# Designing an antibody Fv against YgaV

The target is the HTH-type transcriptional regulator YgaV from Escherichia coli.

Target sequence (residues cited without a prefix): MTELAQLQASAEQAAALLKAMSHPKRLLILCMLSGSPGTSAGELTRITGLSASATSQHLARMRDEGLIDSQRDAQRILYSIKNEAVNAIIATLKNVYCP

Starting Fv (heavy chain H: and light chain L:, each numbered sequentially): VH: QVQLVQSGAEVKKPGSSVKVSCKASGYYFLVADISWVRQAPGQGLEWMGRINPYNGKTNYAQKFQGRVTITADKSTSTAYMELSSLRSEDTAVYYCARPLFFWSPKGALGYWGQGTTVTVSS VL: QSVLTQPPSASGTPGQRVTISCSGSSSNIGRYGVNWYQQLPGTAPKLLIYDNNERSRGVPDRFSGSKSGTSASLAISGLQSEDEADYYCAAWDSSLGALVFGGGIKLTVL

Folding the sequences together gives this model.
Amino acid sequence: MTELAQLQASAEQAAALLKAMSHPKRLLILCMLSGSPGTSAGELTRITGLSASATSQHLARMRDEGLIDSQRDAQRILYSIKNEAVNAIIATLKNVYCP
Amino acid sequence: QVQLVQSGAEVKKPGSSVKVSCKASGYYFLVADISWVRQAPGQGLEWMGRINPYNGKTNYAQKFQGRVTITADKSTSTAYMELSSLRSEDTAVYYCARPLFFWSPKGALGYWGQGTTVTVSS
Amino acid sequence: QSVLTQPPSASGTPGQRVTISCSGSSSNIGRYGVNWYQQLPGTAPKLLIYDNNERSRGVPDRFSGSKSGTSASLAISGLQSEDEADYYCAAWDSSLGALVFGGGIKLTVL
Repeated sequence: MTELAQLQASAEQAAALLKAMSHPKRLLILCMLSGSPGTSAGELTRITGLSASATSQHLARMRDEGLIDSQRDAQRILYSIKNEAVNAIIATLKNVYCP
Repeated sequence: QVQLVQSGAEVKKPGSSVKVSCKASGYYFLVADISWVRQAPGQGLEWMGRINPYNGKTNYAQKFQGRVTITADKSTSTAYMELSSLRSEDTAVYYCARPLFFWSPKGALGYWGQGTTVTVSS
Repeated sequence: QSVLTQPPSASGTPGQRVTISCSGSSSNIGRYGVNWYQQLPGTAPKLLIYDNNERSRGVPDRFSGSKSGTSASLAISGLQSEDEADYYCAAWDSSLGALVFGGGIKLTVL
């Protein structure tokens, strides 16, 4: 694989990650999970102001895209960041927009 | 589960220095500032300063400027507070703490270490 | 002297409502959210209330906070013996560039 072909493949993976993150409500959810892993959908709904169904839809999509993971805790589903690049991007954005 | 675990108790002589560690776990260390707060026996809470572990930027309360140094080690997810030229009035419990919401570094301290007792005596 | 002013003590009997006050200035409480901490003997402070009136996770709804101008209050209804503790108000201060605390108030449950 040429160096240019390798860069092009990597750029496609990076673009997919950024696209999956690019919704304001997803960014808010990802901020919550970066600082407080193991947050439930109910808590995310209360903090973000999304409806329960809208919250579930965003969570399902971000899980499908590999950004977050879920784990059962009794009758609740708890979420956490799966892709460590998400944490690094959130830290960068925090230092630009929330100094 | 966010945790801040501090180093053990210290007994120091006047004029010396103390360095207290604060190991963070359960979240991405670089997103949140770490503050240090102390409490002398029978006294109230006193904010000493904070560090942004992302860029190493510090902010110190005026009372401690020149005596306190707060650092962070990204590789171990550990913050440190060093207080020099110790006096008997520096005898206190020293806490590290993190904002409840890391995007609000001026906001409430939601997570606290267990505290480190530093005793300064002749 | 602490930057934020609290009375040194308060008391109440089980079941009563107690209000704990905190007074500041335009550079702190007048500008930034007020936070309240509970400290049981020998333990680290615990965040009760943030941003004037928001309860931290796991804090019973009998704890409530409010703010008017440069003054803030913590109300505890249905007082219980386990509420006996020290209580601190706190806020950021723009003039000092620092987090500031009240002197703390010792609440005794009789």

All structures and binding effects here are computed predictions, not experimental measurements.

## Candidate 1

In the starting parent, H:N52 hydrogen-bonds to target N95, and H:K106 has no steady contact. With N to D at position H:52 and K to P at H:106, does the Fv retain less affinity?

Result: Yes, it is predicted to retain less. H:D52 forms a salt bridge with K94 and H:N55 takes over the bond to N95, but H:F102 leaves S34 and G35. Proline may constrain CDR-H3 unfavorably.

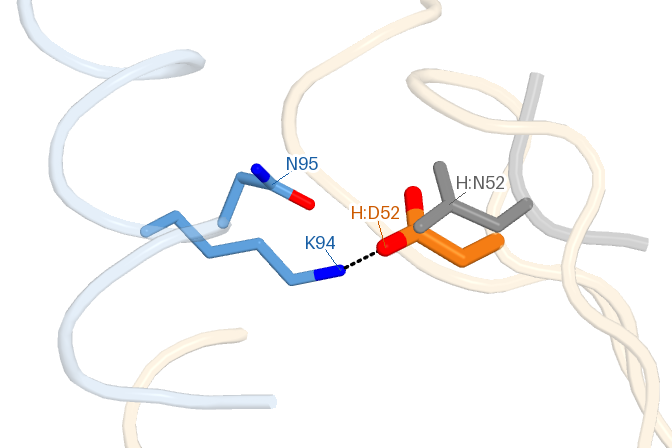
N to D at H:52 near K94 and N95, with the old side chain gray, the new orange and target residues blue. These views use one predicted model apiece and draw its polar contacts as dashes; only those that persist from model to model count as bonds in the text.

## Candidate 2

H:V31 touches A91, H:N52 bonds to N95, and H:F102 lies against C31, S34, G35, I90 and K94. Do V to I at H:31, N to D at H:52, F to W at H:102 and N to D at noncontacting L:52 improve binding?

Result: No, predicted binding worsens. H:I31 adds S34, I90 and a backbone bond to K94, but H:W102 shifts away from I90 and K94. H:D52 only grazes the target and H:D33 loses its salt bridge, possibly leaving K94's charge unpaired.

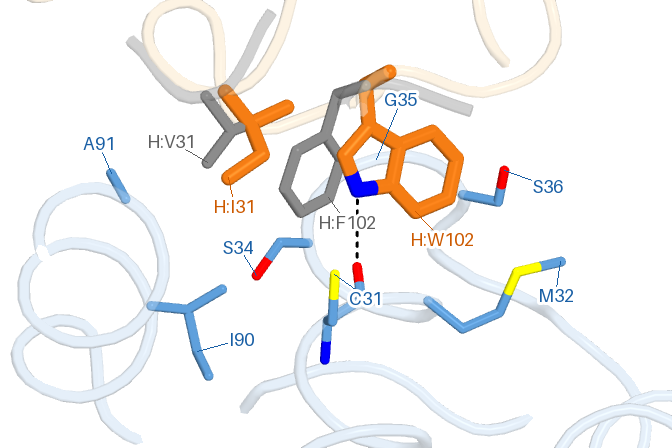
F to W at H:102 and V to I at H:31, near target C31, S34 and I90.

## Candidate 3

H:Y27 rests on G35 and P37, and H:W103 on C31, M32 and C98. What do Y to W at H:27 and W to F at H:103 do to binding?

Result: They weaken it in the model. H:W27 loses P37, H:F103 loses C31, and H:F102 loses S34. Thinner packing may be the cause.

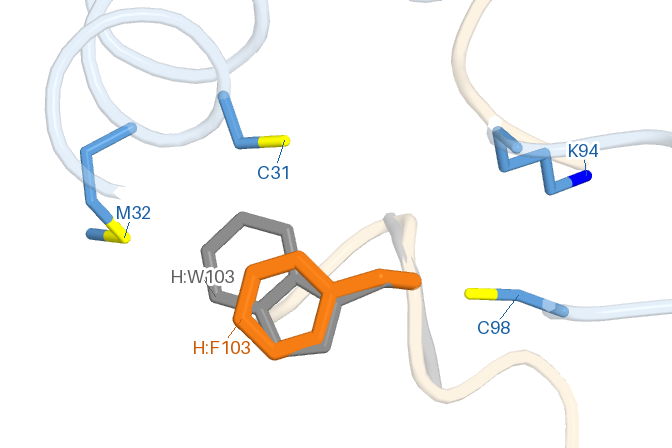
W to F at H:103, near target C31, M32 and C98.

## Candidate 4

H:V31 meets A91, H:N52 meets N95, and H:F102 reaches from C31 across to K94. With V to I at H:31, N to D at H:52, F to W at H:102 and S to P at noncontacting L:56, is affinity lower than the parent's?

Result: No, predicted affinity is about the same, and the parent stays. Unlike in candidate 2, H:W102 keeps I90 and K94 while H:D52 pairs with K94, perhaps offsetting the lost H:D33 bridge. Only noncontacting light-chain residues distinguish these candidates, so the cause of the shift is unclear.

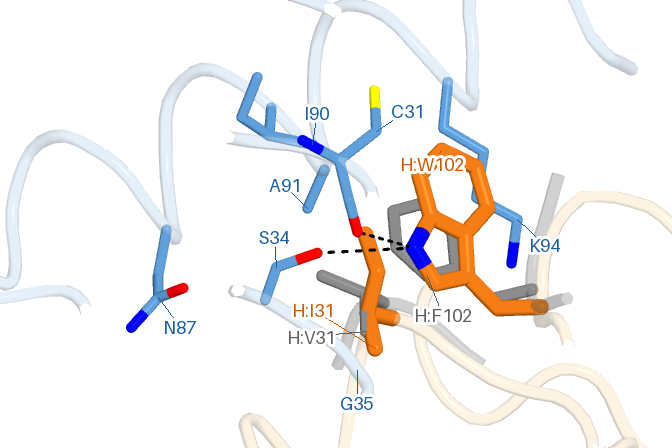
F to W at H:102 and V to I at H:31, near target C31, I90 and K94.

## Candidate 5

H:Y28 covers N87, A88 and A91, and H:V31 touches A91. H:R98 hydrogen-bonds to the G35 backbone, and H:Y111 to S36. Do Y to N at H:28, V to M at H:31, R to N at H:98 and Y to H at H:111 improve binding?

Result: No, modelled binding is worse. H:M31 packs broadly, but H:N28 trades A88 and A91 for polar bonds, while H:N98 and H:H111 disengage. These losses probably outweigh the added packing.

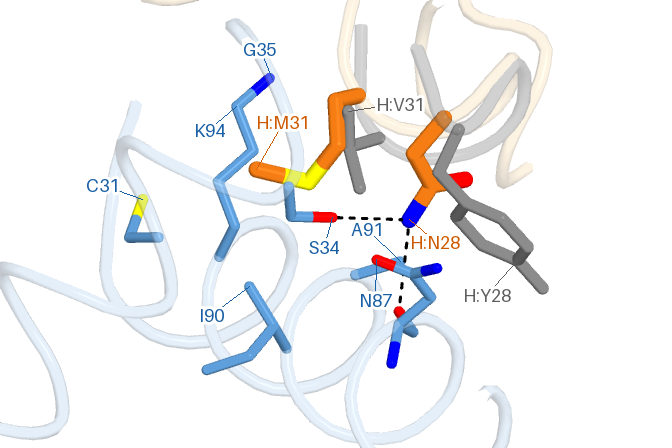
V to M at H:31 and Y to N at H:28, near target S34, N87 and A91.

## Candidate 6

H:N52 bonds to N95, while H:K106 has no lasting contact. What do N to D at H:52 and K to S at H:106 do to binding?

Result: Nothing notable; predicted binding holds steady and the parent stays. H:D52 again pairs with K94, apparently an even trade. Candidate 1 differs only at H:106, which implicates its proline.

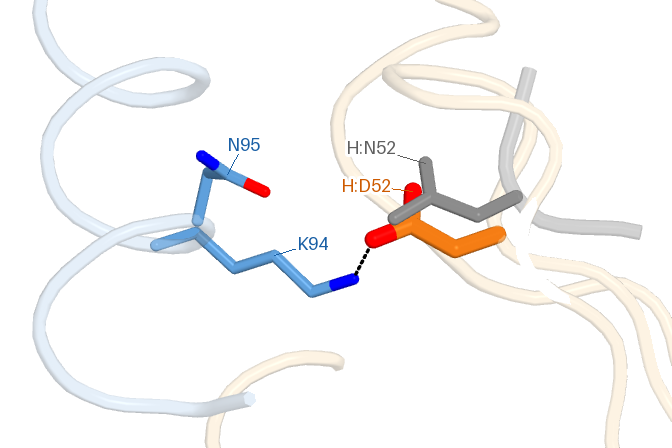
N to D at H:52, near target K94 and N95.

## Candidate 7

H:V31 touches A91, while H:Y54 covers A91, T92 and N95 and hydrogen-bonds to T92. H:A32 and L:R31 lack steady contacts. With V to I at H:31, A to L at H:32, Y to F at H:54 and R to K at L:31, does the Fv retain less affinity?

Result: No, it is predicted to hold slightly more and becomes the parent. H:I31 adds S34, I90 and K94, including a backbone bond to K94, and H:F54 keeps its packing without the hydroxyl. Extra nonpolar burial may just outweigh the lost T92 bond and H:D33 salt bridge.

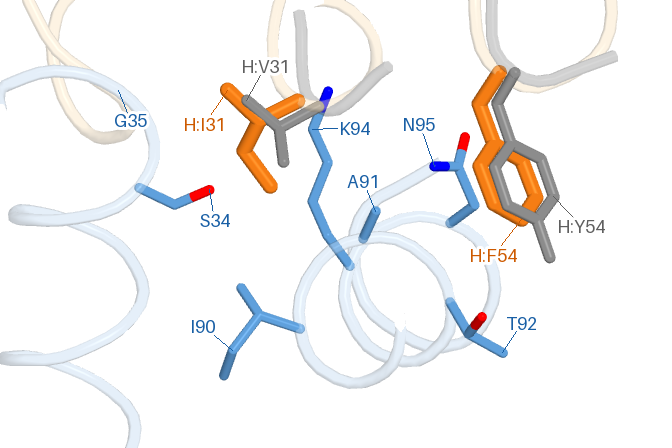
V to I at H:31 and Y to F at H:54, near target I90, A91 and T92.

## Candidate 8

H:I31 sits against S34, I90, A91 and K94, and H:N52 bonds to N95. Do I to L at H:31 and N to D at H:52 improve binding?

Result: No, computed binding is far worse. H:L31 loses I90 and A91, and H:D52 forms no salt bridge. Leucine's different branching may fit this helix poorly, and an unpaired charge could add to the cost.

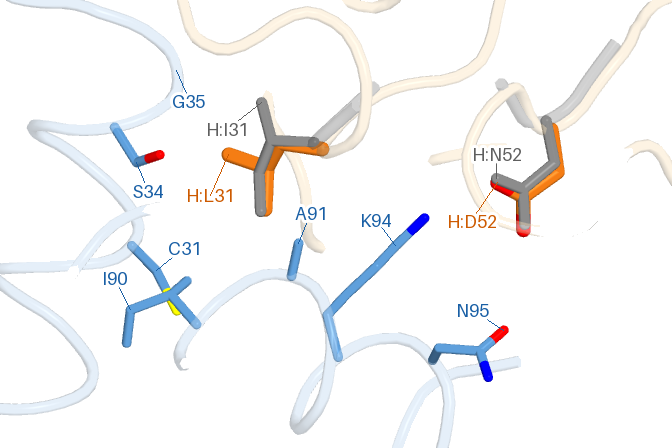
I to L at H:31 and N to D at H:52, near target I90, A91, K94 and N95.

## Candidate 9

H:F54 covers A91, T92 and N95, and H:R98 bonds to G35. H:K106 and L:R57 have no steady contact in this parent. What do F to S at H:54, R to Q at H:98, K to F at H:106 and R to S at L:57 do to binding?

Result: They greatly weaken predicted binding. H:S54 only bonds to N95, and H:Q98 merely brushes G35. The restored H:D33 salt bridge apparently cannot replace the ring packing and backbone bond.

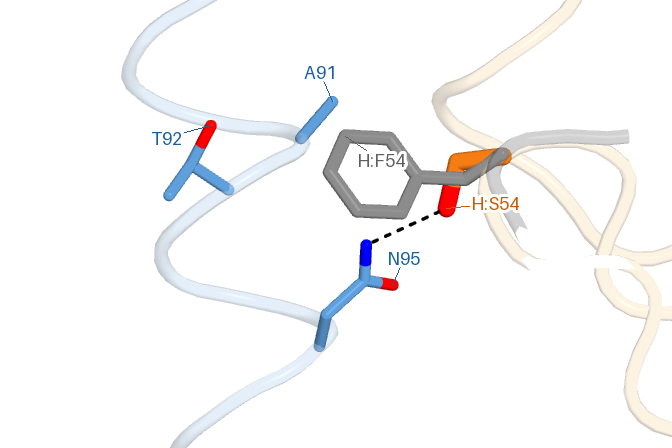
F to S at H:54, near target A91, T92 and N95.

## Candidate 10

H:Y27 rests on G35 and P37, and H:F101 on M32. With Y to W at H:27, F to S at H:101 and S to A at noncontacting L:56, is affinity lower than the parent's?

Result: No, predicted affinity rises, making this the parent. H:W27 keeps only G35, H:S101 still meets M32, and H:W103 gains L28 and C31, bonding to the L28 backbone. The smaller serine may give CDR-H3 room to settle.

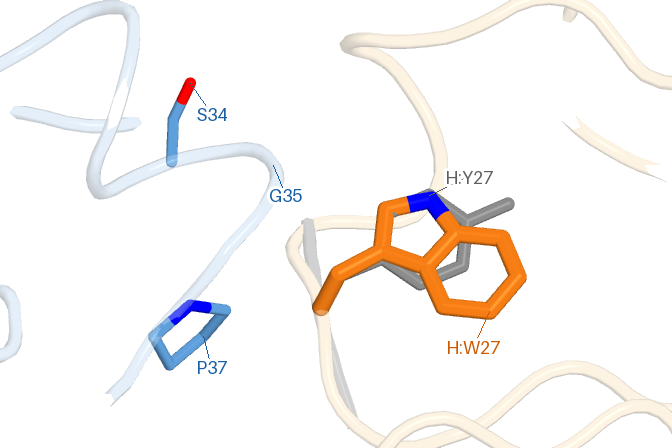
Y to W at H:27, near target S34, G35 and P37.

## Candidate 11

H:W27 touches G35, H:Y28 covers N87, A88 and A91, and H:S101 meets M32. Do W to F at H:27, Y to N at H:28 and S to W at H:101 improve binding?

Result: No, modelled binding is far worse. H:F27 and H:W101 keep those partners, but H:N28 gives up A88 and A91, and H:W103 leaves L28. Lost helix coverage and loop crowding are both plausible causes.

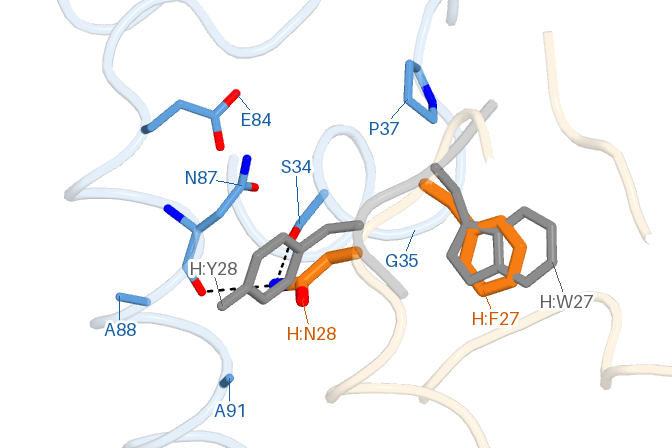
Y to N at H:28 and W to F at H:27, near target G35, N87, A88 and A91.

## Candidate 12

H:Y28 and H:F54 flank A91, and H:R98 bonds to G35. What do Y to N at H:28, F to H at H:54 and R to T at H:98 do to binding?

Result: They sharply weaken predicted binding. The modelled complex is too uncertain to read contacts from, though removing several anchors together is a plausible cause.

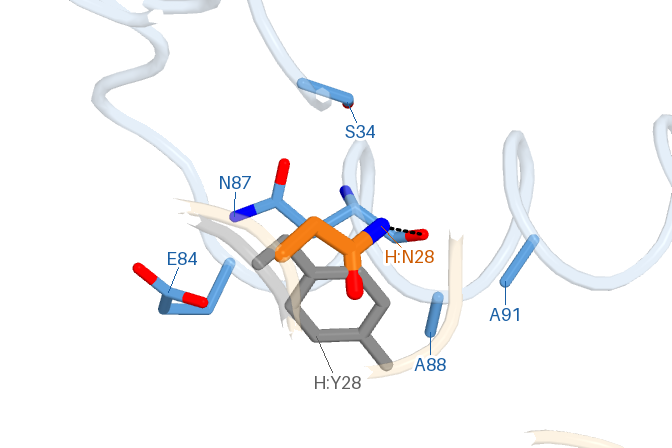
Y to N at H:28, with target S34, N87, A88 and A91.

## Candidate 13

H:W103 nestles against L28, C31, M32 and I47 and bonds to the L28 backbone. With W to F at H:103 and K to R at noncontacting H:106, does the Fv retain less affinity?

Result: No, it is predicted to hold more and becomes the parent. H:F103 keeps the packing without the hydrogen bond, and H:R106 grazes P99. Phenylalanine reaches L28, C31 and I47 here but not in candidate 3, so its value probably depends on the surrounding loop.

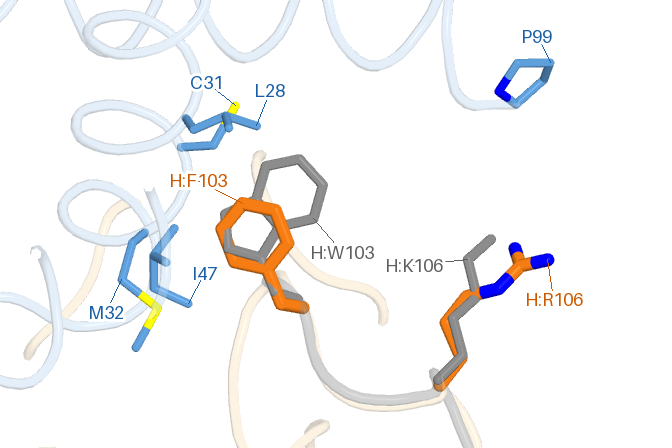
W to F at H:103 and K to R at H:106, near target L28, M32, I47 and P99.

## Candidate 14

H:W27 touches G35, and H:Y28 covers N87, A88 and A91. Do W to Y at H:27 and Y to H at H:28 improve binding?

Result: No, computed binding worsens. H:Y27 regains P37, but H:H28 loses A88 and A91, and H:I31 loses its backbone bond to K94. The smaller, more polar ring probably covers the alanines poorly.

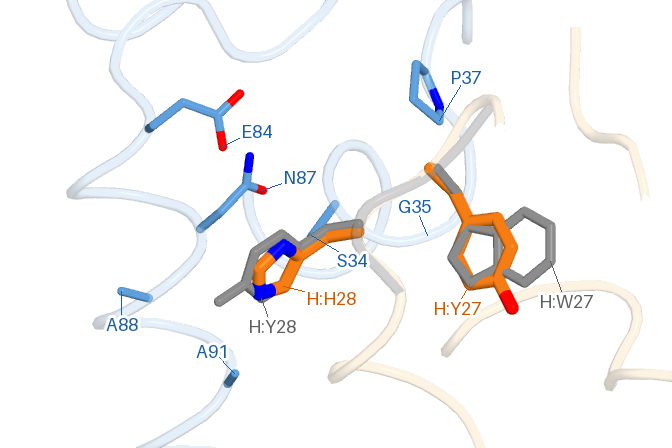
Y to H at H:28 and W to Y at H:27, near target P37, N87, A88 and A91.

## Candidate 15

H:Y28, H:I31 and H:F54 surround A91, while H:F102 touches C31 and K94. What do Y to H at H:28, I to L at H:31, F to L at H:54 and F to P at H:102 do to binding?

Result: They greatly weaken predicted binding. No reliable arrangement emerges, so lost aromatic packing is only a possible explanation.

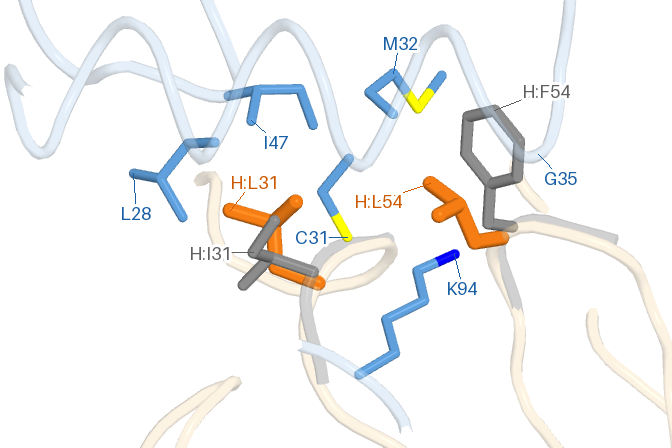
F to L at H:54 and I to L at H:31, with the parent overlaid on the new pose and target L28, C31, M32 and K94 drawn.

## What the predictions favor

Candidate 13 is the best overall, with a confidently modelled interface and far better predicted binding than the start. It combines the substitutions of candidates 7, 10 and 13, none of which is tested alone.

Final sequence: VH: QVQLVQSGAEVKKPGSSVKVSCKASGWYFLILDISWVRQAPGQGLEWMGRINPFNGKTNYAQKFQGRVTITADKSTSTAYMELSSLRSEDTAVYYCARPLSFFSPRGALGYWGQGTTVTVSS VL: QSVLTQPPSASGTPGQRVTISCSGSSSNIGKYGVNWYQQLPGTAPKLLIYDNNERARGVPDRFSGSKSGTSASLAISGLQSEDEADYYCAAWDSSLGALVFGGGIKLTVL

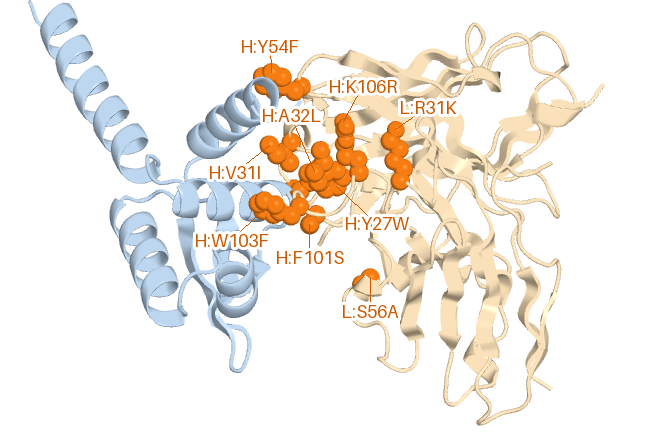
The final complex, with the target pale blue, the binder pale orange and side chains that differ from the start as orange spheres.

The predictions favor nonpolar heavy-chain packing on two target surfaces. Along the N87 to N95 helix, they prefer tyrosine at H:28, beta-branched isoleucine at H:31 and a phenyl ring at H:54. Around L28, C31, M32 and I47, they prefer aromatics at H:102 and H:103 beside a small residue at H:101, with an aromatic at H:27 over nearby G35. Hydrogen bonds from the H:Y28 backbone to S34, H:R98 to G35 and H:N52 to N95 complete the interface.

They disfavor proline at H:106 and, on the evidence of combined substitutions only, smaller side chains at H:28 or H:98, leucine at H:31 and loss of the phenyl ring at H:54. No candidate with aspartate at H:52 improves predicted binding, even when it pairs with K94.